Mutating an antibody Fv against a LytTr domain protein

The target is a LytTr DNA-binding domain-containing protein from Spirosomataceae bacterium TFI 002.

Target sequence: MKENINITEIMYLEADANYTILHFKSGEKIISGYHLAYHEQQLAEQILLVRPNRKYAVNIDFISECKQDVLRVNQLKIPISRRRKETVRILISKYQVA

Starting Fv, with heavy chain (HC) and light chain (LC) each numbered sequentially: VH: QVQLVESGGGLVQPGRSLRLSCAASGFTFGDYTMHWVRQVPGKGLEWVSGIGYFRNTKVYADFVKGRFTIARDNAKNSLFLQMNSLRAEDTALYYCAKVLRVFGGAVNALDVWGQGTTVTVSS VL: AIQMTQSPSSLSASVGDRVTITCRTSQTGGSSLNWYQQKPGKAPKLLIYDTSKLHSGVPSRFSGSGYGTDFTLTISSLQPEDFATYFCQQNLNNLLAFGQGTKVEIK

Every structure and outcome here comes from a model's prediction, and none from an experiment.

What does LC Asn91→Glu do, given that the asparagine's backbone hydrogen-bonds to target Asn6? Predicted affinity falls sharply, so the starting Fv remains the working design. No reliable binding mode emerges, leaving no contacts to explain why glutamate is disfavored in this setting.

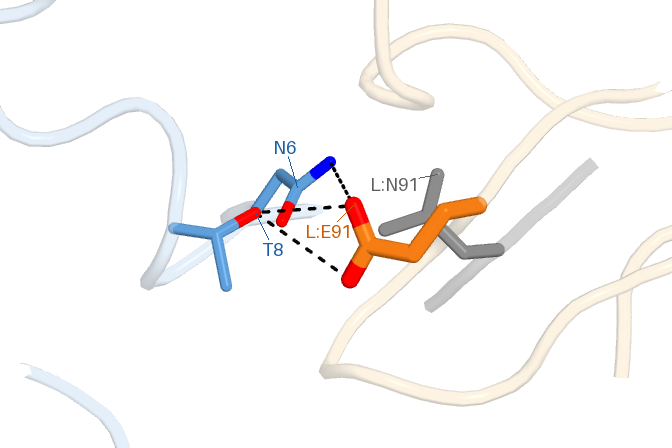
LC Asn91→Glu, with the old side chain gray, the new one orange, and target Asn6 and Thr8 blue. Only one of the repeated predictions is pictured each time, with dashes for its possible hydrogen bonds; some don't hold up in repeat predictions, and the text doesn't count them.

HC Val102 grazes target Asp61 and Val97, so how does HC Val102→Ile fare? The calculation strongly disfavors it and cannot place the Fv with confidence. Perhaps the loop has little room for an extra carbon.

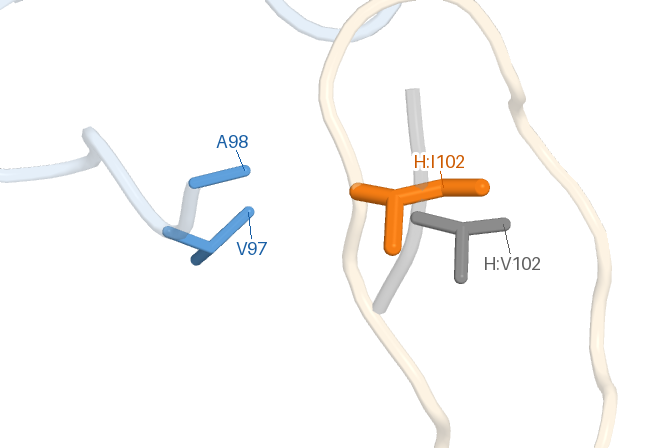
HC Val102→Ile beside target Val97 and Ala98.

What about HC Asp31→Gln with HC Tyr53→Leu, where the aspartate lightly touches target Lys94 and the tyrosine brushes target Ile60 and Asp61? Predicted affinity is much lower. The modelled complex becomes uncertain, and such faint original contacts do not explain the loss.

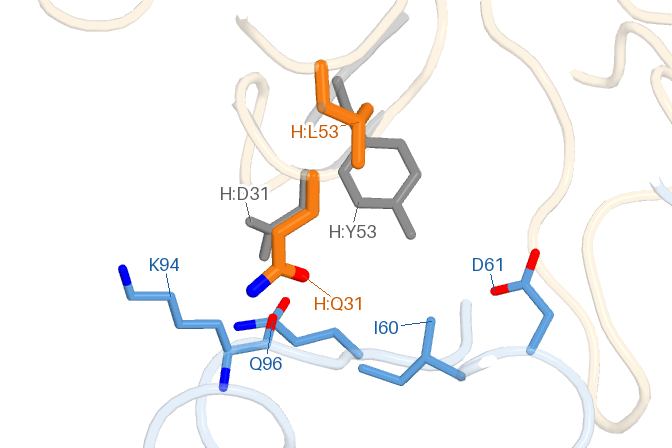
HC Asp31→Gln and Tyr53→Leu overlaid on the earlier pose, with target Ile60, Asp61, Lys94 and Gln96.

The backbone of HC Gly104 hydrogen-bonds to target Lys25 and Asp61, while LC Asp50 forms a salt bridge with that lysine. What follows from HC Gly104→Leu plus LC Asp50→Glu? The pair is predicted to diminish binding greatly, with no dependable pose. The loop may need glycine's flexibility, or the salt bridge the shorter acid.

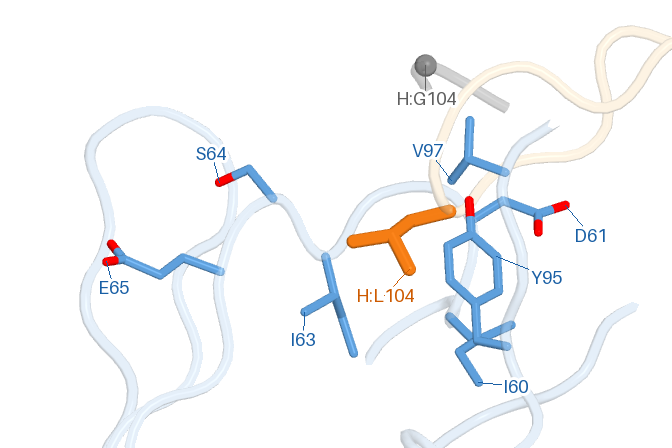
HC Gly104→Leu overlaid on the earlier pose, near target Asp61, Ile63 and Ser64.

How does the Fv respond to HC Asn108→His and LC Leu92→Phe, when the asparagine has no lasting target contact and the leucine rests against target Asn4? Predicted affinity rises, and both mutations enter the working design. The histidine meets target Thr8, and the phenylalanine spreads over target Asn4, Ile5 and Asn6. Among other shifts, HC Tyr53 gains a hydrogen bond to target Asp61, while HC Gly104 loses its bonds to target Lys25 and Asp61. The rings probably help by covering more surface, though neither can be credited alone.

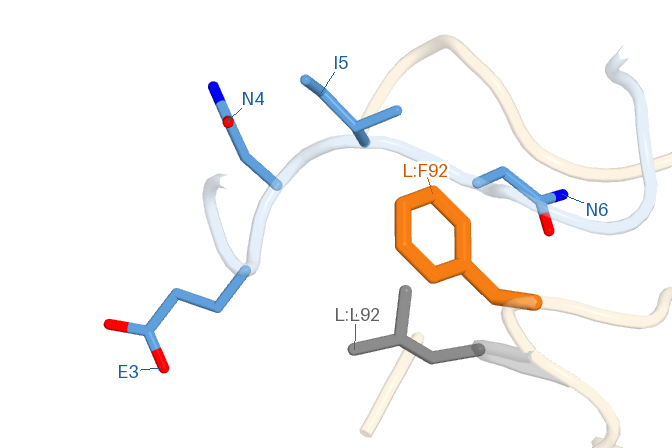
LC Leu92→Phe with target Glu3, Asn4, Ile5 and Asn6.

What comes of LC Ser31→Asn, at a serine that skims target Asn6 and Glu9? Predicted affinity is essentially unchanged, and the working design keeps serine. The asparagine only brushes target Glu9 and Lys25, suggesting a peripheral site where either small polar residue will do.

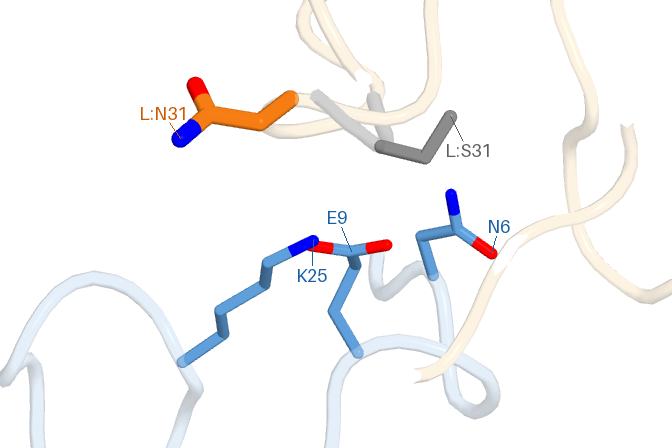
LC Ser31→Asn near target Asn6, Glu9 and Lys25.

HC Arg101 forms a salt bridge with target Asp61, hydrogen-bonds to the backbone of target Tyr95 and leans on target Val97. HC Phe103 lies against target Ser64, Glu65, Gln96 and Ala98. What happens with HC Arg101→Asn and Phe103→Ser? Predicted affinity falls steeply, and no convincing complex forms. The shorter side chains likely give up both charge pairing and packing, though this step cannot separate their effects.

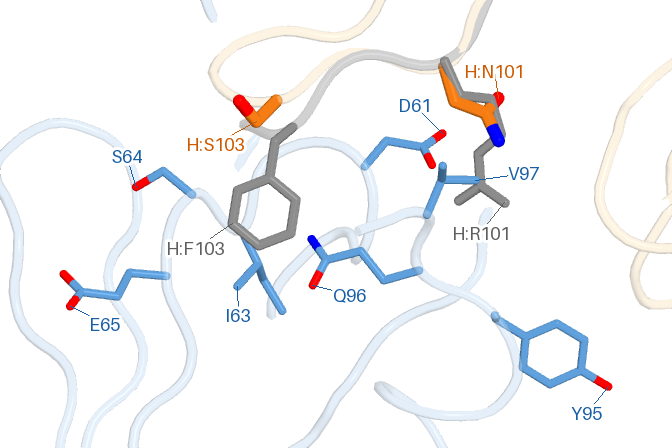
HC Arg101→Asn and Phe103→Ser overlaid on the earlier pose, with target Asp61, Ser64, Tyr95, Gln96 and Val97.

What if LC Ser31→Asn, at the fringe of target Asn6 and Glu9, accompanies LC Asn93→Ile, at a residue that hydrogen-bonds with target Ile5, Asn6 and Ile7? The combination is heavily disfavored by the calculation, and its placement is unreliable. Since the first mutation was neutral alone, suspicion falls on isoleucine, whose side chain cannot hydrogen-bond to the target's backbone as an amide can.

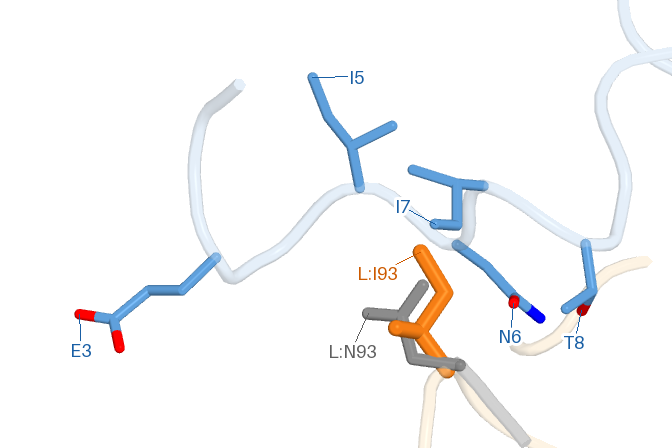
LC Asn93→Ile overlaid on the earlier pose, beside target Ile5, Asn6, Ile7 and Thr8.

HC Phe103 contacts target Ser64, Glu65, Gln96 and Ala98, and LC Phe92 covers target Asn4 through Asn6. Where do HC Phe103→Tyr and LC Phe92→Leu lead? Predicted affinity is far lower, with no trustworthy structure to inspect. Returning to leucine may sacrifice packing, the added hydroxyl may fit poorly, or both.

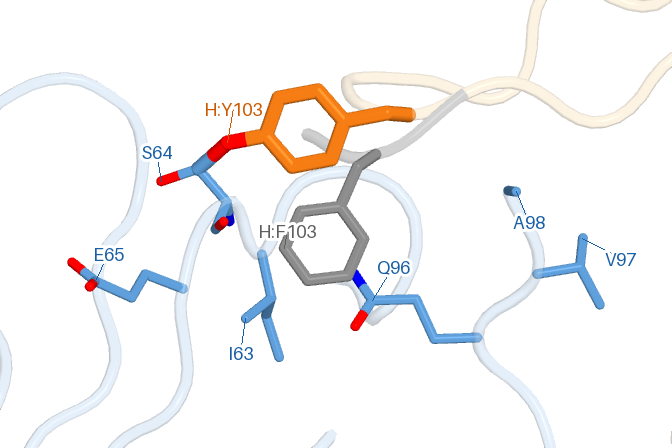
HC Phe103→Tyr among target Ser64, Glu65, Gln96 and Ala98.

How does HC Phe103→Arg fare alone against that same patch? It is predicted to boost binding and joins the working design. Arginine still lies along target Ser64, Gln96 and Ala98, and adds a hydrogen bond to the backbone of target Val97. Its long stem seems to replace much of the ring's packing, while its tip suits the polar surroundings.

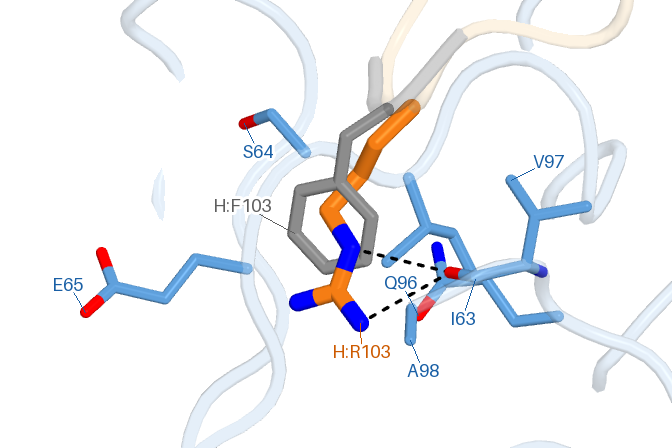
HC Phe103→Arg with target Ser64, Gln96, Val97 and Ala98.

HC Gly104 and Gly105 now bond backbone to backbone with target Ile63 and Asp61, respectively. What is the effect of HC Gly104→Thr with Gly105→Met? Predicted affinity falls a long way, and the Fv finds no secure position. Side chains here may crowd the target or distort the turn that aligns those bonds.

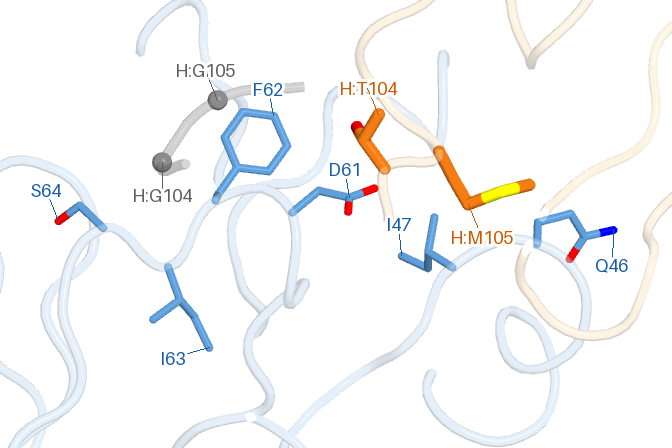
HC Gly104→Thr and Gly105→Met overlaid on the earlier pose, near target Asp61, Phe62, Ile63 and Ser64.

What does LC Thr28→Ile bring, at a position without consistent target contact? Predicted affinity holds about level, and threonine stays. Isoleucine does not engage the target either, and hydrogen bonds gained elsewhere, to target Glu9 and Lys25, give no clear advantage.

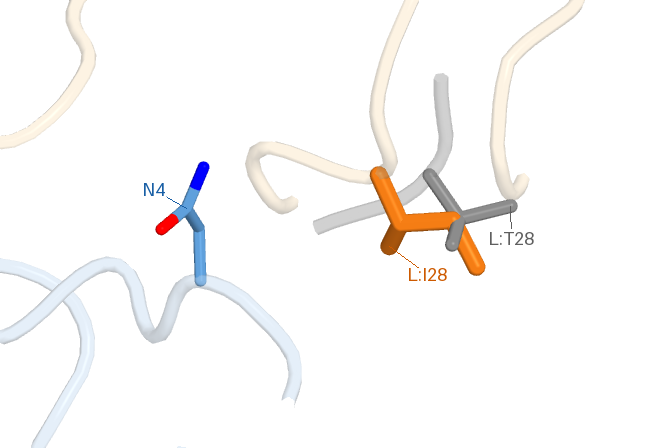
LC Thr28→Ile shown with target Asn4.

HC Tyr32 just reaches target Val97, and LC Asp50 pairs with target Lys25. How are HC Tyr32→Trp and LC Asp50→Arg received? The calculation strongly disfavors them and settles on no credible arrangement. Arginine plausibly turns attraction to the lysine into repulsion, although tryptophan's bulk could also contribute.

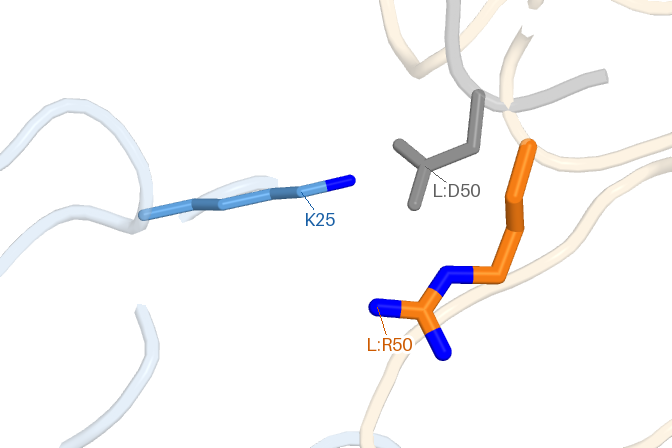
LC Asp50→Arg beside target Lys25.

What results from HC Tyr53→Ala with LC Asn94→Phe, where the tyrosine hydrogen-bonds to target Asp61 and the asparagine grazes target Thr8 and Gln46? Together they are predicted to diminish binding greatly. Phenylalanine nestles against target Ile7, Thr8, Gln46 and Ile47, but alanine makes no stable contact and the Fv shifts. HC Phe54 loses its packing with target Gln46, and HC Arg103 its bond to target Val97. The new packing apparently cannot offset these losses.

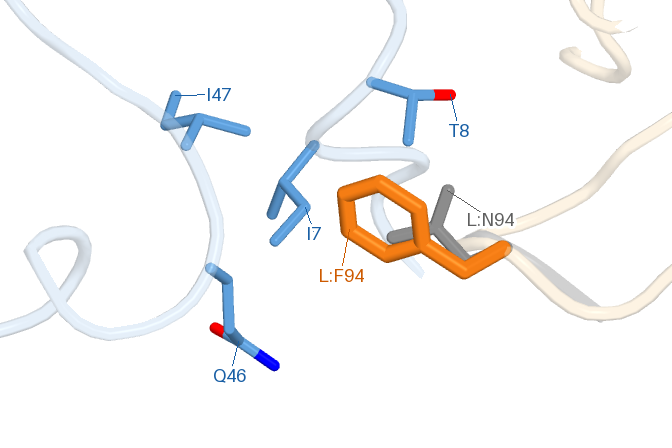
LC Asn94→Phe with target Ile7, Thr8, Gln46 and Ile47.

HC Gly52 has no persistent target contact, while LC Asn91 now hydrogen-bonds to target Thr8 and, through its backbone, target Asn6. What do HC Gly52→Leu and LC Asn91→Glu do together? Predicted affinity is much higher, and the working design takes both. Leucine packs against target Gln46. Glutamate hydrogen-bonds to target Asn6 and Thr8 and rests on the latter, despite the like charge of target Glu9 nearby. HC Thr57 and LC Asn94 also gain hydrogen bonds to target Glu45 and Gln46, respectively. Because the same glutamate was strongly disfavored in the starting Fv, its effect likely depends on the leucine or on mutations adopted earlier. The leucine is never tested alone, so the credit stays with the pair.

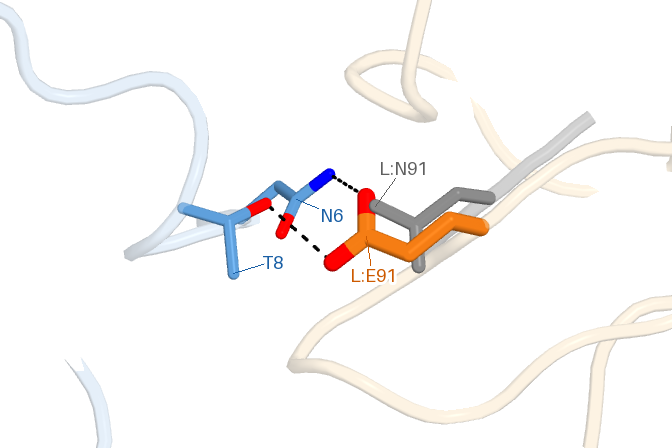
LC Asn91→Glu beside target Asn6 and Thr8.

The best design overall carries HC Gly52→Leu, Phe103→Arg and Asn108→His with LC Asn91→Glu and Leu92→Phe. Its interface is confidently modelled, and its predicted affinity is far higher than that of the starting Fv.

Final sequence: VH: QVQLVESGGGLVQPGRSLRLSCAASGFTFGDYTMHWVRQVPGKGLEWVSGILYFRNTKVYADFVKGRFTIARDNAKNSLFLQMNSLRAEDTALYYCAKVLRVRGGAVHALDVWGQGTTVTVSS VL: AIQMTQSPSSLSASVGDRVTITCRTSQTGGSSLNWYQQKPGKAPKLLIYDTSKLHSGVPSRFSGSGYGTDFTLTISSLQPEDFATYFCQQEFNNLLAFGQGTKVEIK

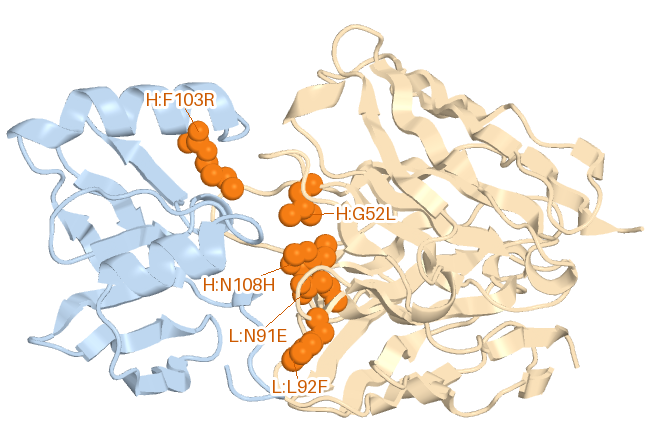
The final complex, with the target pale blue, the Fv pale orange and the mutated side chains as orange spheres.

Against this target, the predictions favor close packing combined with hydrogen bonds, many of them to the target's backbone. Around target Asp61, Ser64 and Tyr95 through Ala98, that means arginines at HC 101 and 103, tyrosine at HC 53 and glycines at HC 104 and 105. Of these, only HC Arg103 is tested in isolation. Along target Asn4 through Thr8, they favor rings at LC 92 and HC 108, an amide at LC 93, and glutamate at LC 91 when the other adopted mutations are present. Target Ala44 through Leu48 is met by hydrophobic HC Leu52 and Phe54 and hydrogen-bonding HC Arg55 and Thr57, while target Lys25 pairs with acidic LC Asp50.

The predictions argue against isoleucine at HC 102. Less certainly, because the mutations came in pairs, they also disfavor adding bulk at the HC loop glycines, shortening HC Arg101 or Tyr53, reversing the charge at LC 50 and making LC 93 hydrophobic.